# Fitting a minibinder to the basic loops of an AHH domain

This site on an AHH domain-containing protein from Macrococcus poses a mixed chemical problem. Its loops carry arginines and lysines beside exposed backbone and a few hydrophobic side chains, so a binder must accommodate positive charge, hydrogen bonding and nonpolar surface together.

Target sequence: MRFDYGALLHSYVGDPPEWMVRPHAHHIIYKRGLGLEQRRLSKRGQEILRHYGIDPIKGPENLVWAPNIKGLHTAENLRKIVDELDAAHKNGTTKKDITKILKKYGEIAGNWS

Starting minibinder, 65 residues: QTPKEYYEENDPIVWEVVNEMDENIPDEELIRESRKKLEEYPELSPTVVDQIIEGLKRQLAGLDQ

The two are predicted to dock like this:
């Protein structure tokens, strides 16, 4: 049975932008990922988010409207985010700063083309 | 075309099918259920589905990352 992340995100922020092609509820740190590397990166990223009290699966901080188009869901894109989260975590950061990092990458994903 | 190329060409569909699966699902079950869902897309022939699934298997084995 599939959970409706689109409905959840809608409850947080309303409809996707009208201009967005193939809009979907995008997990900034992926919910699962497609392969071994993405899964490994996702688990690490989710571990960091949970450390700061962010629910990586249903939390609004990790969800954004983004176009489901070629090139968005890559290991490279995920690695950049996880590396930045990891660097911040290792230097001693806050939930507020982690949320800012997520917001930055959420905006990049939401404007993917 | 190679399995990698079929997988990448159909990336948005693959994401829709695969990433919506339970995050704790074992790889064998993920592959089986993903094939079943891909077969529901009328635009994907059985041969294309086979190639996409081979691409997924390669991704799960750490290839074509």
């Amino acid at each position: 049975m599939r959970f409706d992340y689109g409905a959840l995100l809608h409850s947080y922020v309303g409809d996707p932008p009208e201009w967005m092609v193939r809009p979907h509820a995008h997990h900034i740190i992926y919910k699962r990922g497609l392969g071994l590397e993405q899964r490994r990166l996702s688990k690490r990223g989710q571990e960091i988010l949970r450390h700061y009290g962010i629910d990586p699966i249903k939390g609004p901080e990790n969800l954004v409207w983004a176009p489901n188009i070629k090139g968005l869901h890559t290991a490279e894109n995920l690695r950049k985010i996880v590396d930045e989260l990891d660097a911040a975590h290792k230097n001693g950061t806050t939930k507020k700063d982690i949320t800012k990092i997520l917001k930055k990458y959420g905006e990049i994903a939401g404007n993917w083309s | 075309q190679t399995p990698k190329e079929y997988y990448e060409e159909n990336d948005p569909i693959v994401w829709e099918v695969v990433n919506e699966m339970d995050e704790n699902i074992p790889d064998e079950e993920l592959i089986r259920e993903s094939r079943k869902k891909l077969e529901e897309y009328p635009e994907l022939s059985p041969t294309v589905v086979d190639q996409i699934i081979e691409g997924l298997k390669r991704q799960l084995a750490g290839l074509d990352q």

All structures and effects described here come from computation, not from experiment. Each trial edits the current lead, initially the starting design, and is compared with it.

## Helix 1 and its surroundings

Trial 1 is W15Q+M21I. Binder W15 packs against target Y30, G33, L34 and H73, also hydrogen bonding to H73, while M21 bonds through its backbone to target K31. The pair is predicted to impair binding greatly and is dropped. No reliable pose emerges. Losing the broad indole ring is a plausible cause, but the two edits cannot be separated.

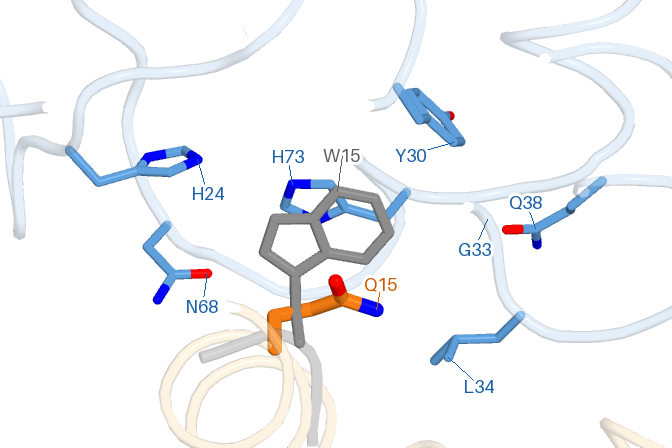
W15Q near target Y30, G33, L34 and H73, with the old side chain gray, the new one orange and target residues blue. These views use one predicted model apiece and draw its polar contacts as dashes; the text follows the consensus of the predictions, so the two can differ.

Trial 2 is S34M, at a helix 2 position with no steady target contact. The prediction is better, and this becomes the current lead. M34 has no steady contact either, but binder V18 and E23 gain contacts around target K31 and R32, while Y7 and V14 loosen from target L34 and W15 loses its hydrogen bond. The methionine may act indirectly, through the binder's own packing.

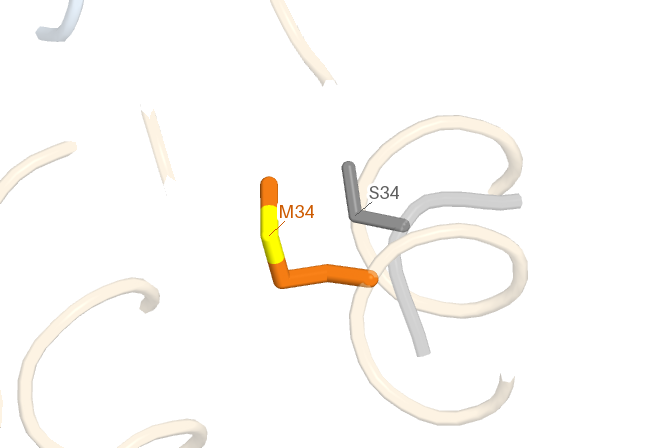
S34M, with no target residue close enough to draw.

Trial 3 is E8D+W15Q. Binder E8 grazes target K70, and W15 rests on target Y30, L34 and H73. The modelled interface is far worse than the lead's, so neither edit stays. Again there is no dependable pose. The recurrence casts suspicion on W15Q, although E8D may contribute.

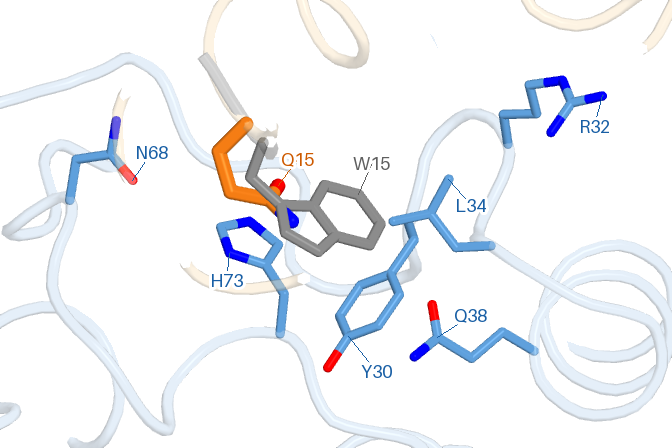
W15Q among target Y30, L34, N68 and H73.

Trial 4 is V18A+E20Q. Binder V18 packs on target R32 and L34 and bonds through its backbone to K31, while E20 forms a salt bridge with target R2. The pair is predicted to improve binding, and both edits enter the lead. A18 keeps only the L34 contact, and Q20 packs and hydrogen bonds with R2. Binder W15 gains target G33, and I25 gains R32. The smaller alanine may let the loop settle closer, though this trial cannot apportion credit.

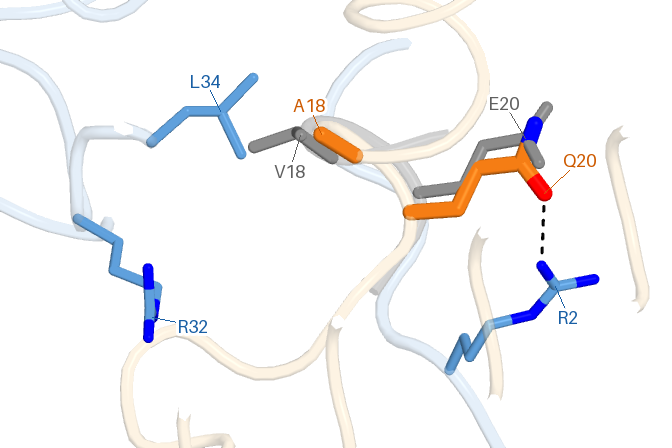
V18A+E20Q beside target R2, R32 and L34.

Trial 5 is Y7L, replacing a ring that only brushes target L34. The prediction is about equal to the lead, which stays. L7 makes no steady contact, and binder L56 picks up target L34. The tyrosine appears dispensable here.

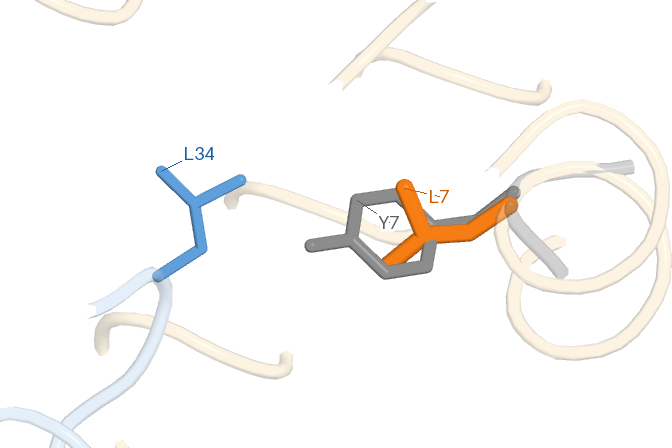
Y7L near target L34.

## The connecting loop and the flanks of helix 1

Trial 6 is E23L. This binder loop glutamate packs against target K31 and I57. The computed interface is far worse, and the edit is discarded. No trustworthy pose is found. Leucine could supply packing, so the likely loss is the carboxylate, which suits these basic surroundings and may help shape the binder's loop.

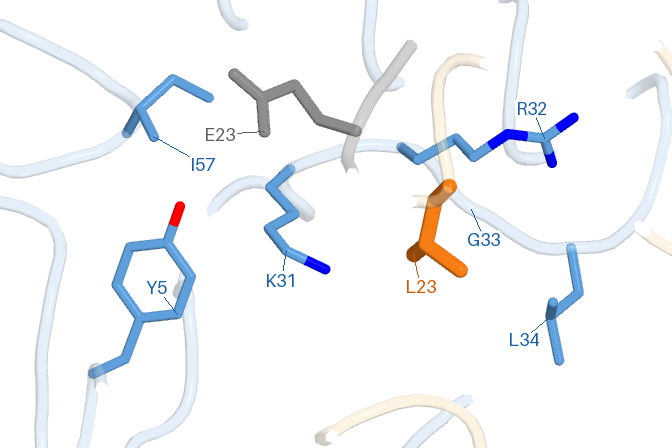
E23L overlaid on the earlier design's pose, near target K31, R32 and I57.

Trial 7 is E16V, at a residue salt-bridged to target R22. It is predicted to impair binding and is not kept. V16 merely skims target N68. A short nonpolar side chain cannot pair with arginine, and a new salt bridge from binder E9 to target K70 apparently does not compensate.

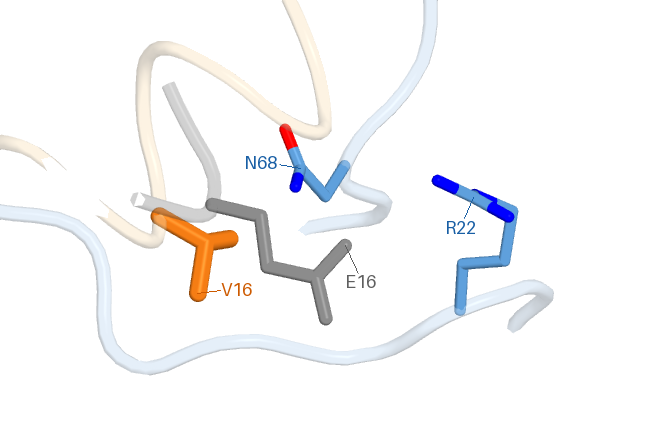
E16V near target R22 and N68.

Trial 8 is I25V. Binder I25 both packs on target R32 and hydrogen bonds to it through the backbone. The variant is predicted to be worse, so isoleucine stays. V25 retains the bond but loses the packing, suggesting that one extra carbon helps cover the arginine's side chain.

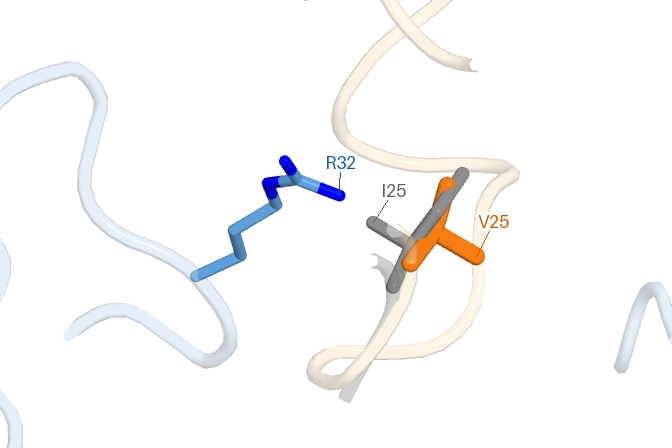
I25V beside target R32.

Trial 9 is E8S, where the glutamate lightly touches target K70. The modelled interface is far worse than the lead's, and E8 remains. S8 has no steady contact, while binder E9 and N10 newly meet target Q38 and T74, suggesting a shifted pose. The small contact lost does not explain so large an effect; charge or helix stability may matter.

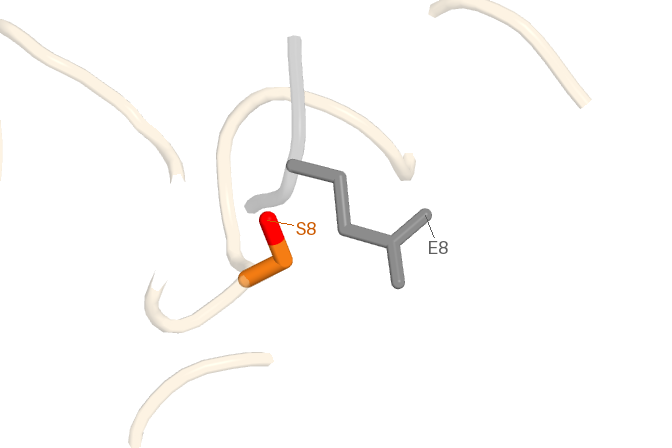
E8S, with the old binder overlaid on the new pose and no target residue near enough to draw.

Trial 10 is Q20E, reverting a residue that packs and hydrogen bonds with target R2. Predicted binding hardly moves, and the lead keeps Q20. E20 only grazes R2. Since either residue serves, V18A probably supplied the gain in trial 4.

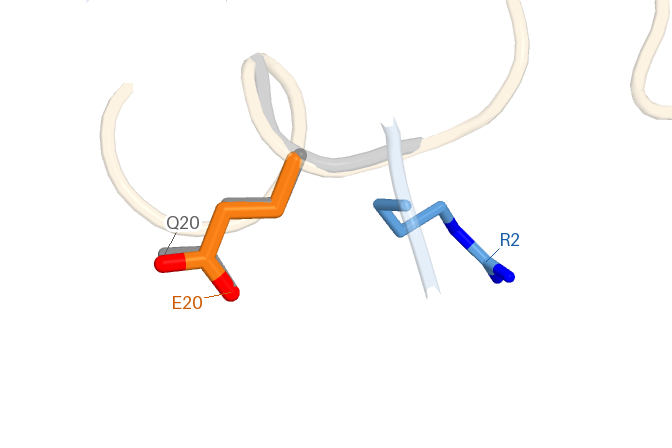
Q20E beside target R2.

## Helix 3 and the edges of the site

Trial 11 is P12N+Q65R. Binder P12 packs on target N68, I69 and K70, with backbone bonds to R22 and N68. Terminal Q65 packs on target E37 and bonds to its backbone. The prediction is far worse, and both edits are dropped. N12 retains only N68 and I69, R65 has no steady contact, and binder Q59 loses its backbone bond to target L36. Either proline's rigid shape or the terminal contact could matter.

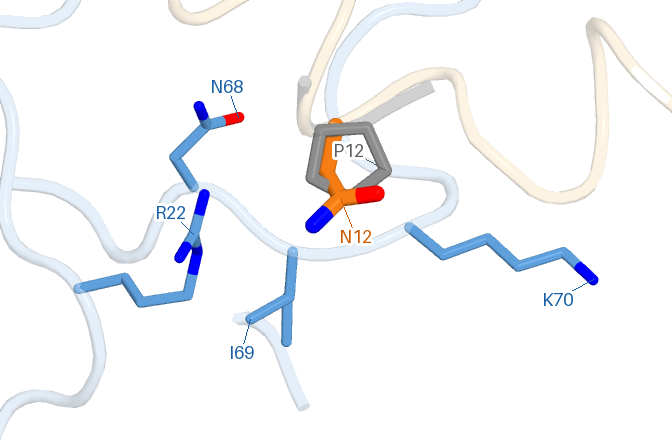
P12N near target R22, N68, I69 and K70.

Trial 12 is L60K. Binder L60 lies lightly against target R32, L34, G35 and L36. The computed interface is far worse, so leucine stays. No convincing pose forms. Lysine probably brings unwelcome charge near target R32 and R39, and may also disturb the binder's helical packing.

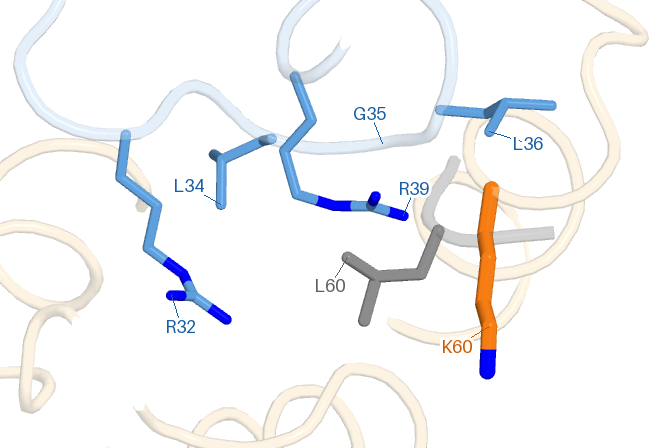
L60K near target R32, L34, G35, L36 and R39.

Trial 13 is Q20M, again changing the hydrogen-bond partner of target R2. It is predicted to impair binding greatly and is set aside. M20 scarcely reaches R2, and binder A18 and E23 lose their packing on target L34 and I57. Glutamate was tolerated with equally little R2 contact, so a general need for polarity fits better than a need for that one bond.

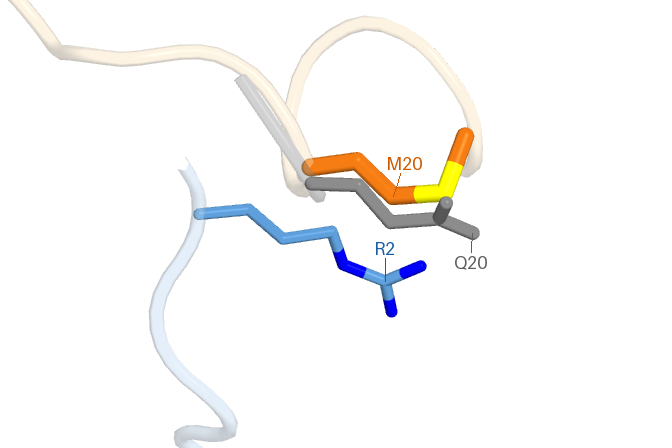
Q20M beside target R2.

Trial 14 is Q59R, at a residue joined backbone to backbone with target L36. The prediction is better, and the edit joins the lead. R59 keeps that bond, and binder L56 gains packing on target L34. No new side-chain contact explains the improvement, so helix 3 may simply sit more favorably. The backbone bond from binder P12 to target R22 disappears, as it did in the neutral trials 5 and 10, so it seems expendable.

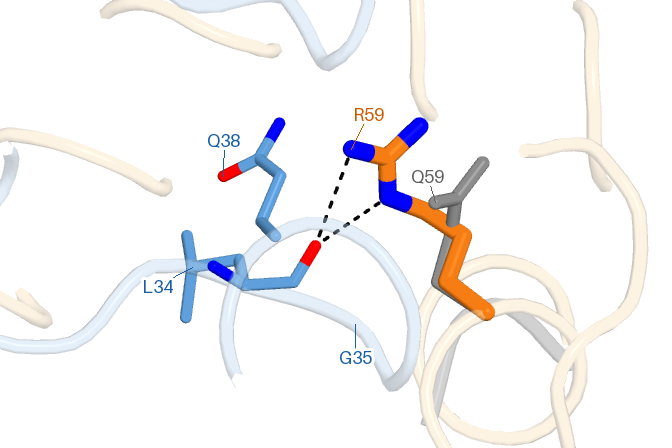
Q59R near target L34, G35 and Q38.

## Around the target's two loops

Trial 15 is W15S+P26T. Binder W15 spans target Y30, G33, L34 and H73, while P26 just touches target R32. The modelled interface is worse, and the lead stands. S15 reaches only H73, and T26 touches R32 as lightly as before. Lost aromatic packing is the likelier cause, though W15 is never edited alone.

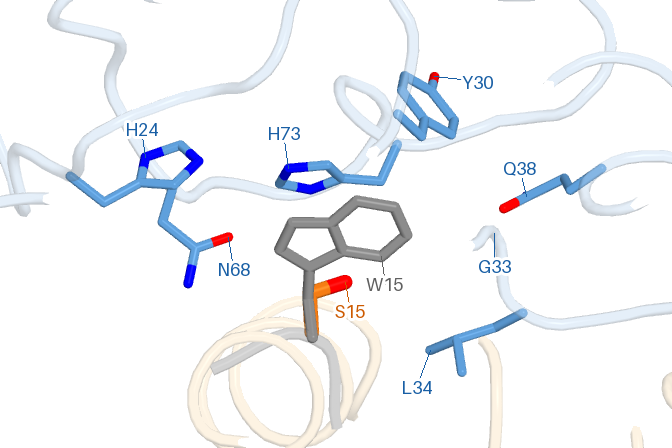
W15S near target Y30, G33, L34 and H73.

Trial 16 is E9D, shortening a side chain that grazes target K70. Predicted binding is essentially unchanged, so the edit is not adopted. D9 does form a salt bridge with K70. An exposed ion pair may gain little more than it costs in lost hydration.

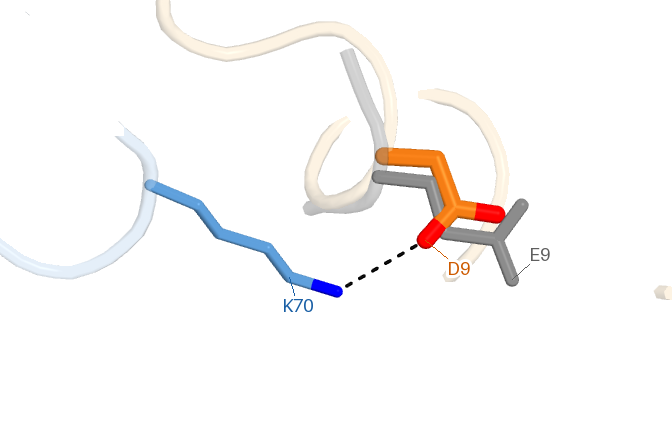
E9D beside target K70.

Trial 17 is E9D+L30K. Binder E9 skims target K70, and L30 packs on target L34. The pair is predicted to be worse than the lead and is dropped. D9 again pairs with K70, but K30 sits close to target R32 and R39, and binder M21 and I25 lose their backbone bonds. Because E9D alone is neutral, L30K is the likely cause, trading hydrophobic packing for charge repulsion.

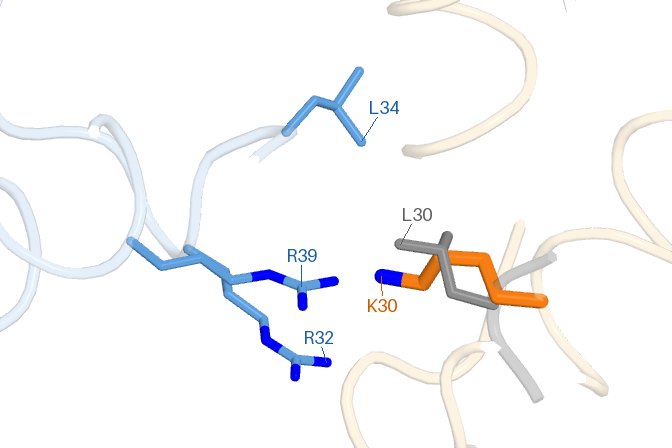
L30K near target R32, L34 and R39.

## The assembled interface

The best design carries V18A+E20Q+S34M+Q59R. It is predicted to be far better than the start, with a confidently modelled interface.

Final sequence: QTPKEYYEENDPIVWEVANQMDENIPDEELIREMRKKLEEYPELSPTVVDQIIEGLKRRLAGLDQ

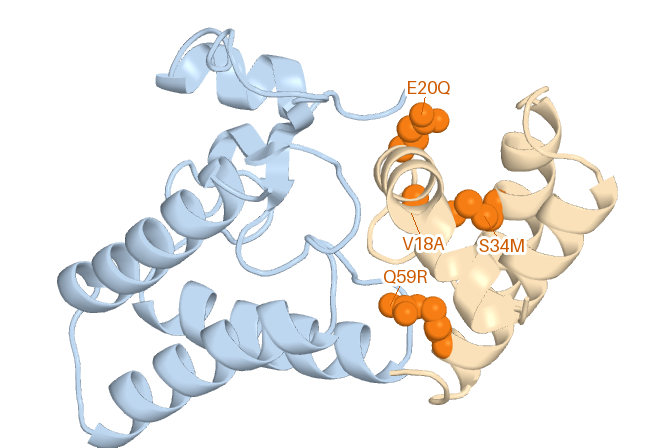
The final complex, with the target pale blue, the binder pale orange and side chains that differ from the start as orange spheres.

The predictions favor a nonpolar pocket around target L34, built from binder W15, a small A18, L30 and L56, with L60 against target G35. A broad aromatic at binder position 15 appears useful because it also reaches target Y30, G33 and H73. Binder P12 covers target N68 to K70, and the backbones of M21, I25 and R59 bond to target K31, R32 and L36.

Around that center, they favor acidic binder residues: E16 for target R22, E23 beside K31 and D27 for R32, the last untested by editing. They also favor isoleucine over valine at binder position 25, glutamine or glutamate at 20, and keeping E8, M34 and R59, whose benefits the contacts do not explain. The changes to avoid, on these predictions, are nonpolar replacements at binder positions 16, 20 and 23, and lysine at 30 or 60, near the target's arginines.